Side-chain swaps in a minibinder against a retropepsin domain

The binder covered a largely β-strand surface of the target, where nonpolar side chains lay among acidic and basic ones, bordered by loops and a short helix. The target was the retropepsin domain-containing protein of Bacteroidetes bacterium RIFCSPLOWO2_12_FULL_37_12, possibly represented here by a single domain. All structures and binding changes were computed predictions, and none was measured.

Target sequence: MKPVIPVKIISLNNTTSEVNAVFDTGSYYTIIRTDKLPPDTQIIKNHKTFRTANKQGGLTIFGETILIIQIGKKRVDDKVLVSAELGSEMLIGAKTMQSWDISIINTNGKTKINVAHDMRDPEITEVD

Starting binder, 72 residues: QSELERLLRRVMYYMSKDRWEKAVRIFRYAPRVFKRADLSPEERYRFAHILYHLQDMFKENYGDVDLSFRFQ

This is the structural model for those sequences.
Amino acid sequence: MKPVIPVKIISLNNTTSEVNAVFDTGSYYTIIRTDKLPPDTQIIKNHKTFRTANKQGGLTIFGETILIIQIGKKRVDDKVLVSAELGSEMLIGAKTMQSWDISIINTNGKTKINVAHDMRDPEITEVD
Amino acid sequence: QSELERLLRRVMYYMSKDRWEKAVRIFRYAPRVFKRADLSPEERYRFAHILYHLQDMFKENYGDVDLSFRFQ
């Protein structure tokens, strides 16, 4: 079962939304459902090169943006694809997790998300 | 709102309007604005990462933008 936690999404326009994000190593790209974008989020709708050849899991990709993703007290960022066809509100993909050393930790029946590259607090929190 | 944040908003705005030449002219100031920004280490890392994403978007949609970024 893939972890789902609430996260705050912050656009470069400083608008926000809150979404339930699924952490999914089976998806390379991070994808947000169109209706869950913060208000007035700037979207690049470019079909010139990779969008027509690059369906993500059979989803039509409307565009891309840059979002700050606040996970607890930690903030990460990535390029995020936008799709109206996404079944969940947001998928956080392997690329984002690799860029920020985000790992899924399962101990004693509890699942936690560890964000290692957020420099606000330099200590890496070990779950055990 | 910091000078760097305003620059990023303007770059994204013009990119979203398919105004790539305008966006790149603004984006060329990013190294200077980033260098003088009063940023915490966390902010410096995050904004550097955002700037690399913008550079990749320029490569994908406009052309190679050689800015000699130094985001250290």
């Amino acid at each position: 079962m893939k972890p789902v936690i609430p996260v705050k999404i912050i656009s470069l326009n400083n608008t926000t939304s809150e979404v339930n994000a699924v952490f999914d190593t089976g998806s390379y790209y991070t994808i947000i459902r169109t209706d869950k974008l913060p208000p007035d989020t700037q979207i690049i709708k470019n079909h010139k090169t990779f969008r027509t050849a690059n369906k993500q899991g059979g989803l039509t990709i409307f565009g891309e943006t840059i979002l700050i993703i606040q996970i607890g007290k930690k903030r990460v960022d990535d390029k995020v694809l936008v799709s109206a066809e996404l079944g969940s509100e947001m998928l956080i993909g392997a690329k984002t997790m690799q860029s920020w050393d985000i790992s899924i930790i399962n101990t004693n029946g509890k699942t936690k998300i560890n964000v290692a590259h957020d420099m606000r607090d330099p200590e890496i929190t070990e779950v055990d | 709102q910091s000078e760097l944040e305003r620059l990023l908003r303007r770059v994204m705005y013009y990119m979203s309007k398919d105004r790539w030449e305008k966006a790149v002219r603004i984006f060329r100031y990013a190294p200077r604005v980033f260098k003088r920004a009063d940023l915490s280490p966390e902010e410096r890392y995050r904004f550097a990462h955002i700037l690399y994403h913008l550079q990749d978007m320029f490569k994908e949609n406009y052309g190679d933008v050689d800015l000699s970024f130094r985001f250290q």

In the starting model, binder helix 1 lay against target L12, N13, Q42 and I44. Binder helix 3 ran from target M119 and W100 past D77 and I66 to K79. Each mutant was made from the best design so far, the incumbent, and compared with it. Swaps always refer to binder positions.

Carrying Q1M, the binder was unchanged in predicted binding. The N-terminal glutamine had only grazed target N14, and methionine found no stable partner. Little seemed to depend on this exposed end, and the swap was not kept.

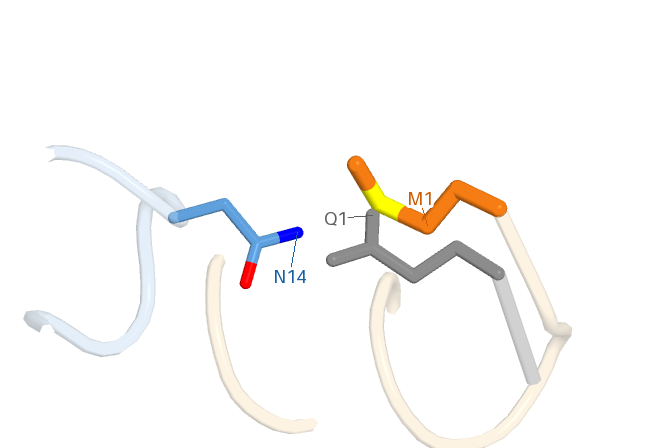
Q1M near target N14, with the old side chain in gray, the new one in orange and target residues in blue. Only one of the repeated predictions is pictured each time, with dashes for its possible hydrogen bonds; some don't hold up in repeat predictions, and the text doesn't count them.

The M57Q mutant looked like a large step backward in the prediction. M57, on helix 3, had rested against target I44, E64, T65, I66 and K79, whereas the mutant could not be placed reliably on the target. Glutamine is similar in length but ends in a polar amide, which probably suited a site lined by isoleucines poorly. M57 stayed.

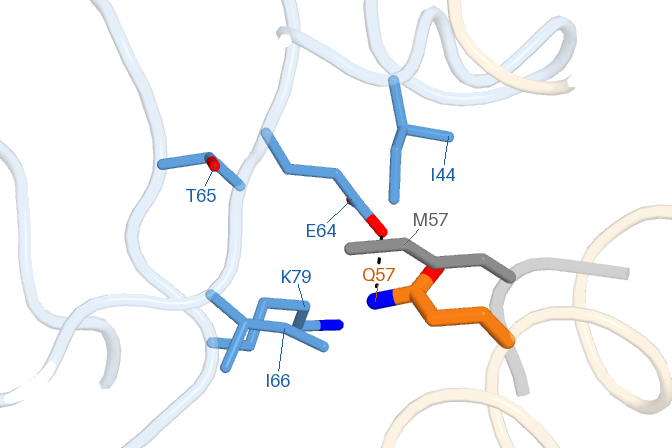
M57Q with target I44, E64, T65, I66 and K79.

For R9K, the prediction came down to weaker binding. On helix 1, arginine had touched target L12 and N13, while lysine reached only N13. Binder Y13 gained a backbone hydrogen bond with target Q42, and binder Y45 lost target H117. The charge was conserved, and these small changes did not clearly explain the decline. The swap was dropped.

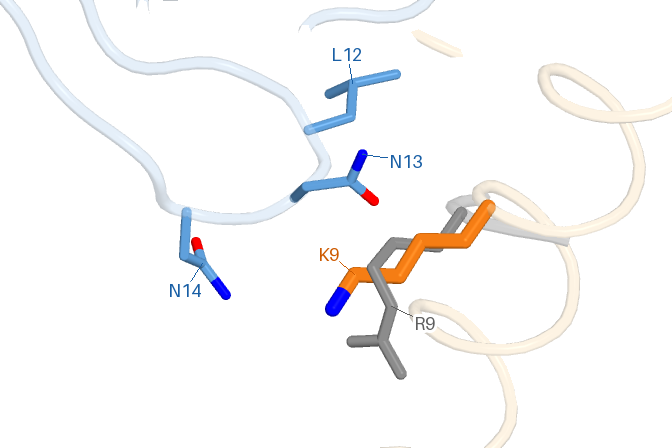
R9K with target L12, N13 and N14.

For E42L, predicted binding to the target was steady. The glutamate, early in helix 3, had lain against target M119 and R120, but leucine merely brushed D118. Binder R46 also lost contact with target I68 and D77. The acid was apparently dispensable, though removing it brought no gain, and the incumbent stood.

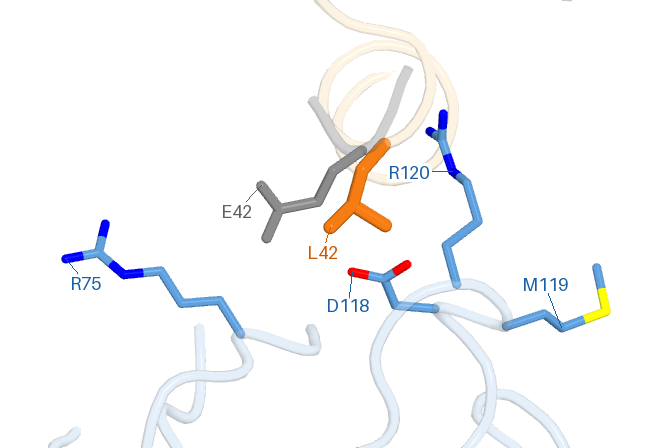
E42L with target R75, D118, M119 and R120.

Carrying E42W/Y45T/H49E, the binder was severely impaired in predicted binding. No dependable pose emerged. Along helix 3, E42 had contacted target M119 and R120, Y45 had covered W100, H117 and M119, and H49 had touched W100 and hydrogen-bonded to D77. Losing the tyrosine ring or placing an acid beside target D77 could each have been costly, but the effects were not separable. All three swaps were discarded.

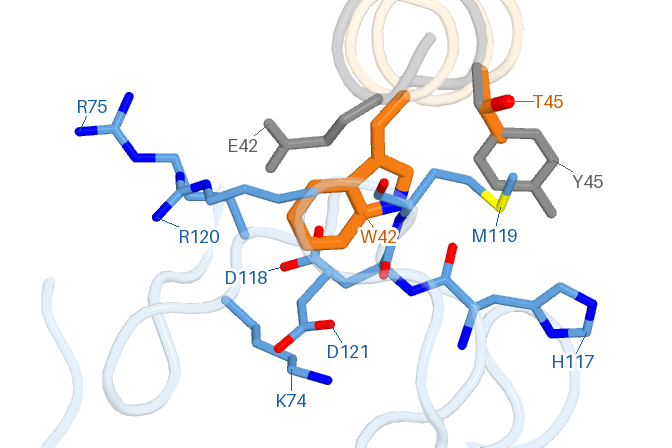
E42W and Y45T laid onto the earlier design's pose, with target residues including R75, H117, M119 and R120.

The H53N mutant looked like a large improvement in the prediction. Histidine, in the middle of helix 3, had pressed against target I66 and D78 and hydrogen-bonded to D78. Asparagine gave up the packing but hydrogen-bonded to both D78 and K95. Its short amide can donate and accept at once, which plausibly suited this acid and base. Nearby, binder Y45 gained a hydrogen bond to the backbone of target S99, and binder H49 gained one to the backbone of D77. This mutant became the incumbent.

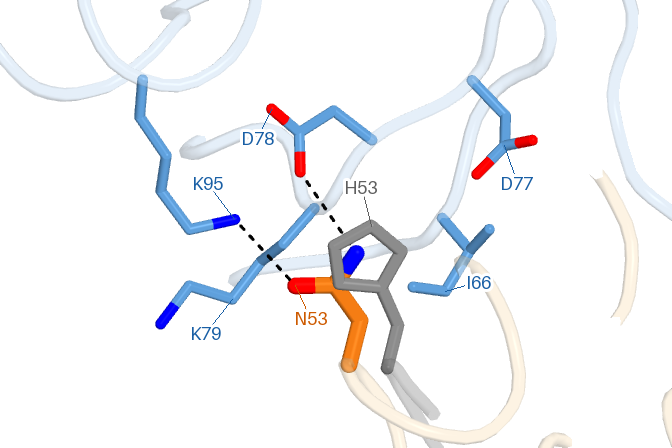
H53N with target I66, D77, D78, K79 and K95.

For M12L/Y13K/H49S, the prediction came down to better binding. On helix 1, leucine kept the methionine's contacts with target Q42 and I44 and added target L12, while lysine lay against Q42, which tyrosine had only skimmed. Serine gave up the histidine's contacts with target D78, S99 and W100 but still hydrogen-bonded to D77. Binder P31 newly met target I124, T125 and E126. No single swap could be credited, and all three were carried forward. In this new incumbent, the binder's C-terminal strand paired through its backbone with the target's tail, from D121 to V127.

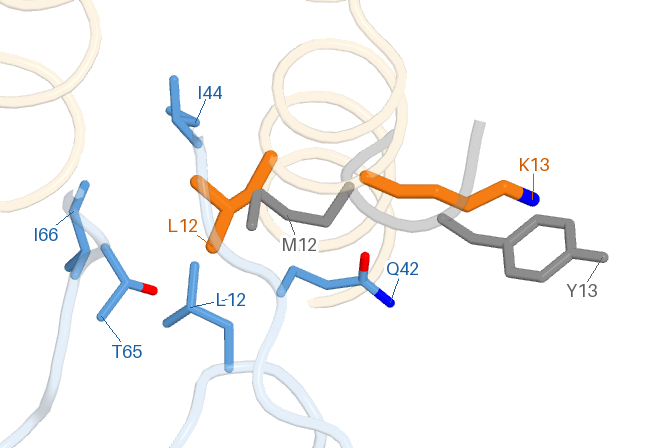
M12L and Y13K with target L12, Q42, I44 and I66.

For L12H/D66Y/Q72Y, predicted binding was much lower. The pose moved, and histidine held none of the leucine's contacts with target L12, Q42 and I44. Binder D66 and Q72 had made backbone hydrogen bonds with target V127 and D121. Their tyrosine replacements instead grazed S99 and lay on M119 and R120, respectively. Binder N53 also lost target K95. A polar ring in the leucine's nonpolar site was one possible cause among several, and the mutant was rejected.

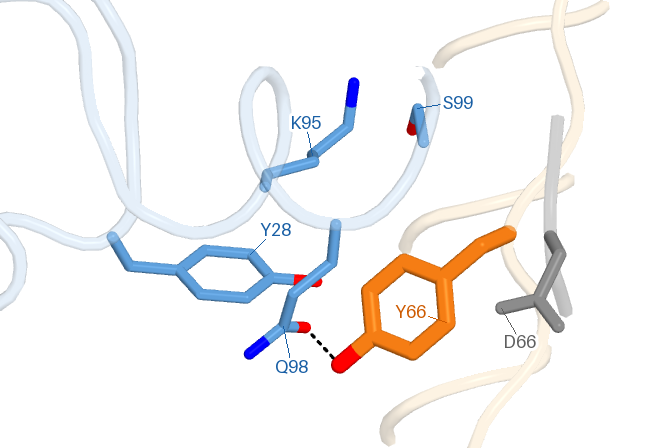
D66Y with target Y28, K95, Q98 and S99, the old binder laid onto the new pose.

Carrying R46L, the binder was unchanged in predicted binding. Arginine on helix 3 had touched target R75, D77 and W100, with its positive charge close to that of R75. Leucine removed that pairing and added target I68 and V76, and binder E42 formed a salt bridge with R75. However, binder L51 lost target I124. Chemistry that appeared more suitable yielded no net gain, so R46 remained.

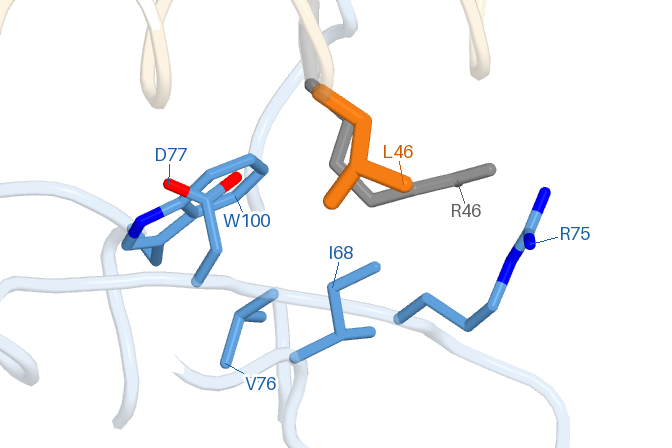
R46L with target I68, R75, V76, D77 and W100.

The Q1M mutant, now made on the newer incumbent, looked neutral in the prediction. Methionine brushed target L12 and N14, where glutamine had brushed only N14. The terminus again seemed too loosely engaged to matter, and Q1 was retained.

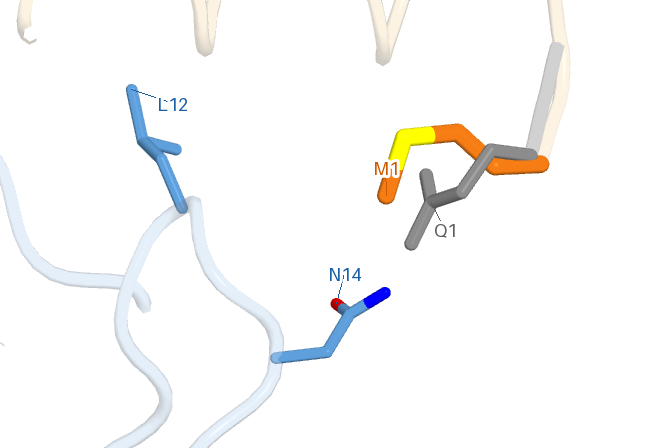
Q1M with target L12 and N14.

For I50F, the prediction came down to much weaker binding. Isoleucine on helix 3 had sat against target I66 and D77. Phenylalanine kept both and reached target L12, and binder R9 gained a hydrogen bond to that residue's backbone. Farther away, binder Q72 lost its backbone pairing with target D121. The local contacts did not explain so large a drop, although the ring may have been too bulky to let the helix seat properly. I50 stayed.

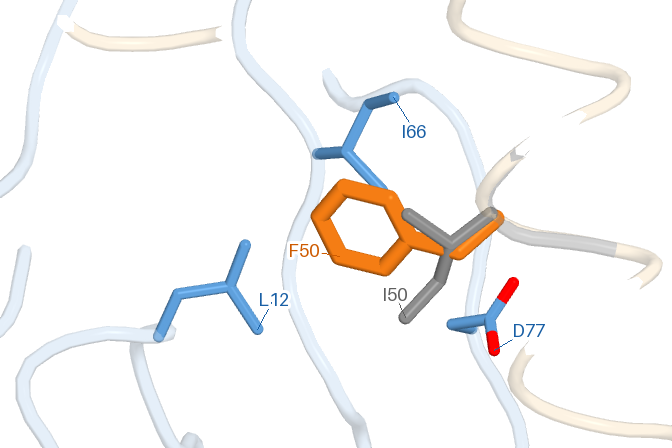
I50F with target L12, I66 and D77.

For F34A/L67A/R70M, predicted binding was lower. F34 on helix 2 had covered target P122 and I124, while on the strand L67 had touched E126 and R70 had paired with the backbone of E123. None of the replacements held a contact, the pose changed, and binder P31 left the target's tail. Trimming two large nonpolar side chains may have removed support for that tail. The swaps were not kept.

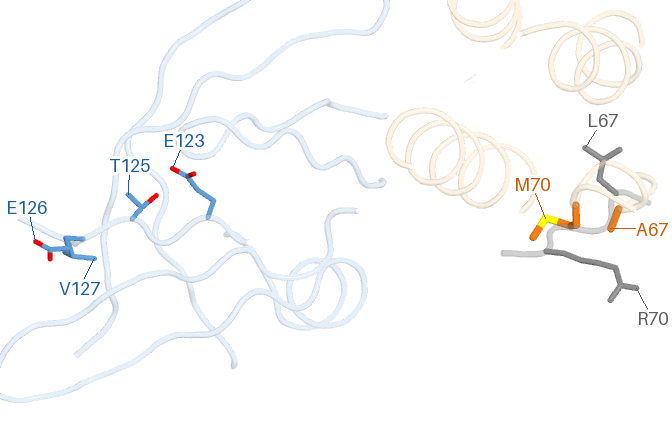
L67A and R70M with target E123, T125, E126 and V127.

Carrying F34L/F69H/Q72N, the binder was impaired in predicted binding. Binder F34 and F69 had both met target I124, F34 had also met P122, and Q72 had paired with D121. All these contacts disappeared, along with those of binder P31. The two phenylalanines probably provided a nonpolar bed for I124 that leucine and histidine did not reproduce, though neither was changed alone. The incumbent stood.

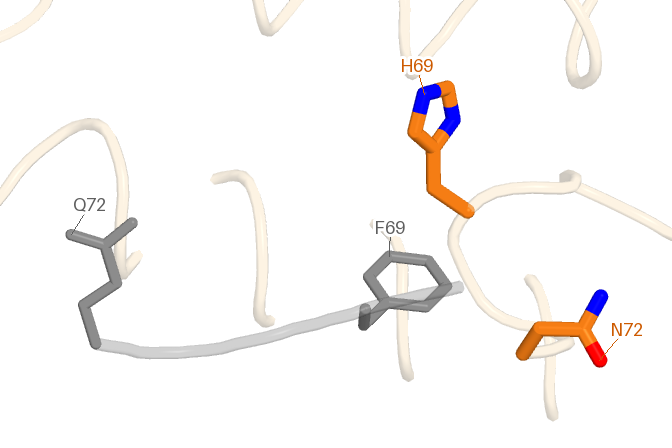
Q72N and F69H, the old binder laid onto the new pose, with no target residue close enough to be drawn.

The P31D/D66Y/L67H mutant looked neutral in the prediction. It lost the contacts of P31 with target I124 through E126, of D66 with V127 and of L67 with E126. Binder F34 and R44 also let go of target P122. In exchange, binder N53 touched target K79 and binder N61 hydrogen-bonded to target N46. Either these gains compensated or the lost tail contacts contributed little. The swaps were not adopted.

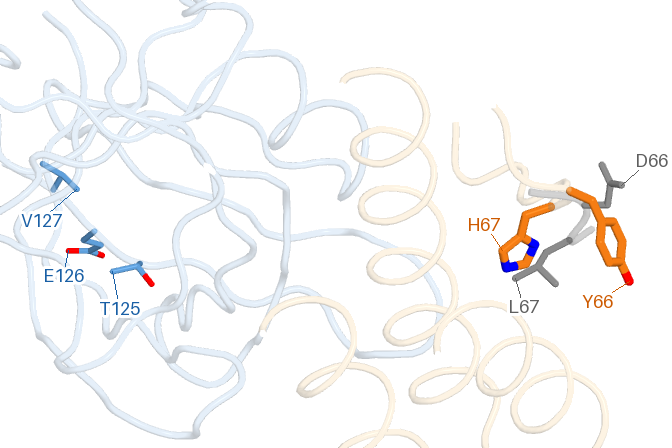
D66Y and L67H with target T125, E126 and V127.

For L12V/F34L/F69Q, the prediction came down to weaker binding. The shorter valine still touched target L12 and Q42 but no longer reached I44. Positions 34 and 69 both lost target I124, position 34 also lost P122, and in the altered pose binder S16 left target Q42. Nonpolar packing had thinned at two separate sites, and either could have been responsible. The mutant was set aside.

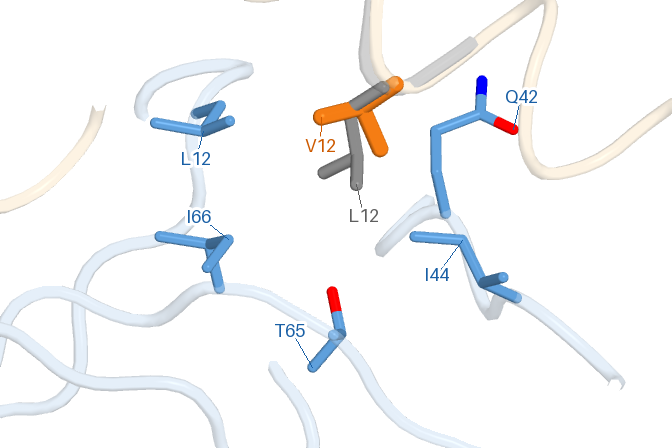
L12V with target L12, Q42, I44, T65 and I66.

For P31Y/L51F/N53R, predicted binding was much lower. The binder shifted, and neither new aromatic residue kept its predecessor's contact with target I124. Arginine at 53 touched target I66 and formed salt bridges with D77 and D78, but it brought a positive charge near K95, where asparagine had made a hydrogen bond. Its length and charge may have suited this mixed site poorly, although the other swaps could also have contributed. None was kept.

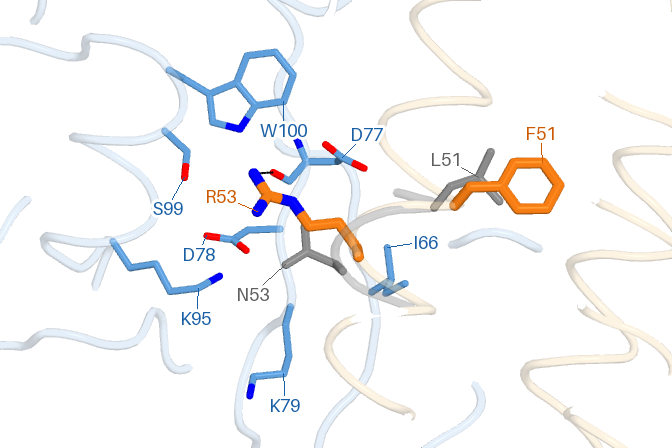
N53R and L51F with target residues including I66, D77, D78 and K95.

Carrying R9E, the binder was unchanged in predicted binding. Glutamate kept the arginine's contact with target N13 and added target L12, while binder L51 lost target I124. Tolerance of a reversed charge argued against a need for a base here and left the earlier lysine result, from a different background, unexplained. R9 remained.

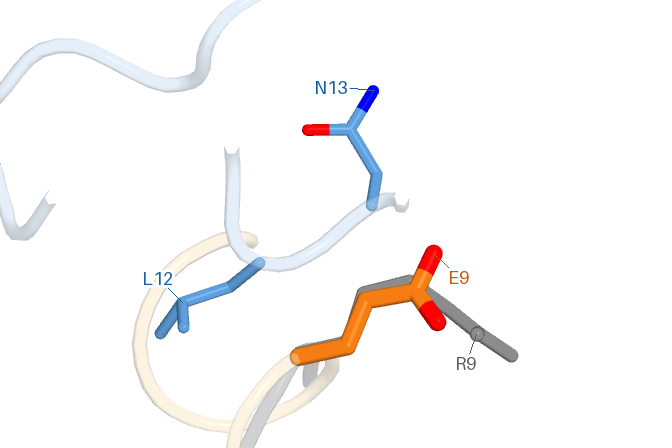
R9E with target L12 and N13.

The M15L/S68R/R70E mutant looked like a step backward in the prediction. Leucine on helix 1 preserved the contact with target I44. On the strand, positions 68 and 70 lost their backbone hydrogen bonds with target T125 and E123, and binder Q72 lost its bond with D121. Side chains can influence backbone pairing indirectly, and a new glutamate facing this acidic tail may have discouraged it. The swaps were dropped.

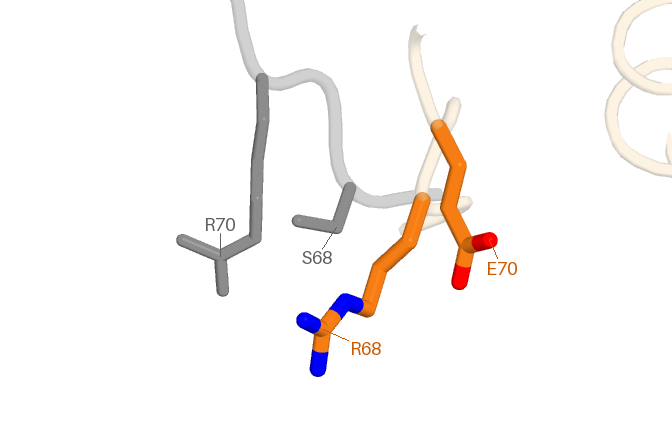
R70E and S68R, the old binder laid onto the new pose, with no target residue close enough to be drawn.

For F34W/N53Q/L67Y, the prediction came down to much weaker binding. Tryptophan retained target P122 and I124, and tyrosine retained E126. Glutamine, one methylene longer than asparagine, touched target I66 and hydrogen-bonded to D78 instead of K95, much as the original histidine had. Binder R44 also lost its salt bridge with target D121 and its hydrogen bond to P122. The result fitted a preference for a short side chain at 53 without isolating it, and the incumbent stood.

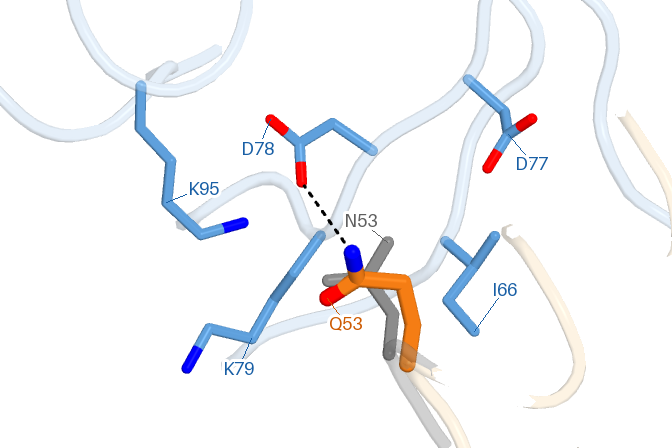
N53Q with target I66, D77, D78, K79 and K95.

The best design overall was M12L/Y13K/H49S/H53N. It had a confidently modelled interface and was predicted to bind far better than the start.

Final binder sequence: QSELERLLRRVLKYMSKDRWEKAVRIFRYAPRVFKRADLSPEERYRFASILYNLQDMFKENYGDVDLSFRFQ

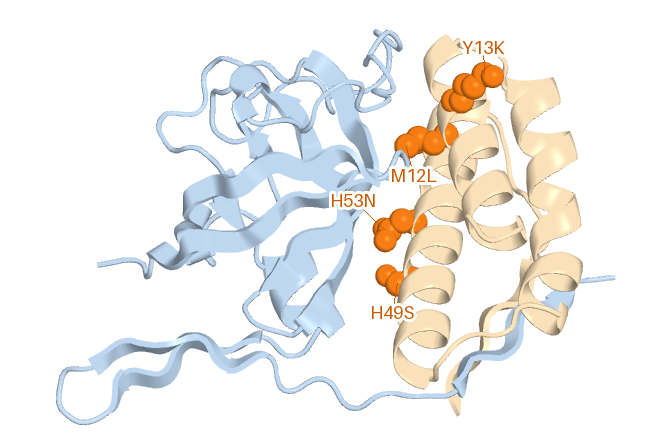
The whole final complex, with the target in pale blue, the binder in pale orange and side chains that differ from the start as orange spheres.

The predictions favored a binder whose helix 3 matched both the nonpolar and the polar parts of this surface. Single swaps gave the firmest evidence, supporting methionine at 57 against target I44 and I66, isoleucine at 50 against target I66 and D77, and a short, neutral asparagine at 53 within hydrogen-bonding reach of target K95. Combined swaps gave softer support to leucine at 12 against target L12 and I44, lysine at 13 on target Q42, tyrosine at 45 on target W100, and serine at 49 bonding to target D77. They also favored phenylalanines at 34 and 69 against target I124, with binder residues 68 to 72 free to pair with the target's tail.

The predictions argued against a polar amide at 57, an aromatic ring at 50 and lysine at 9, and less directly against longer side chains at 53 or an acid at 49 or 70. Positions 1, 42 and 46 each accepted a nonpolar replacement without benefit. Added contacts and salt bridges did not by themselves bring better predicted binding.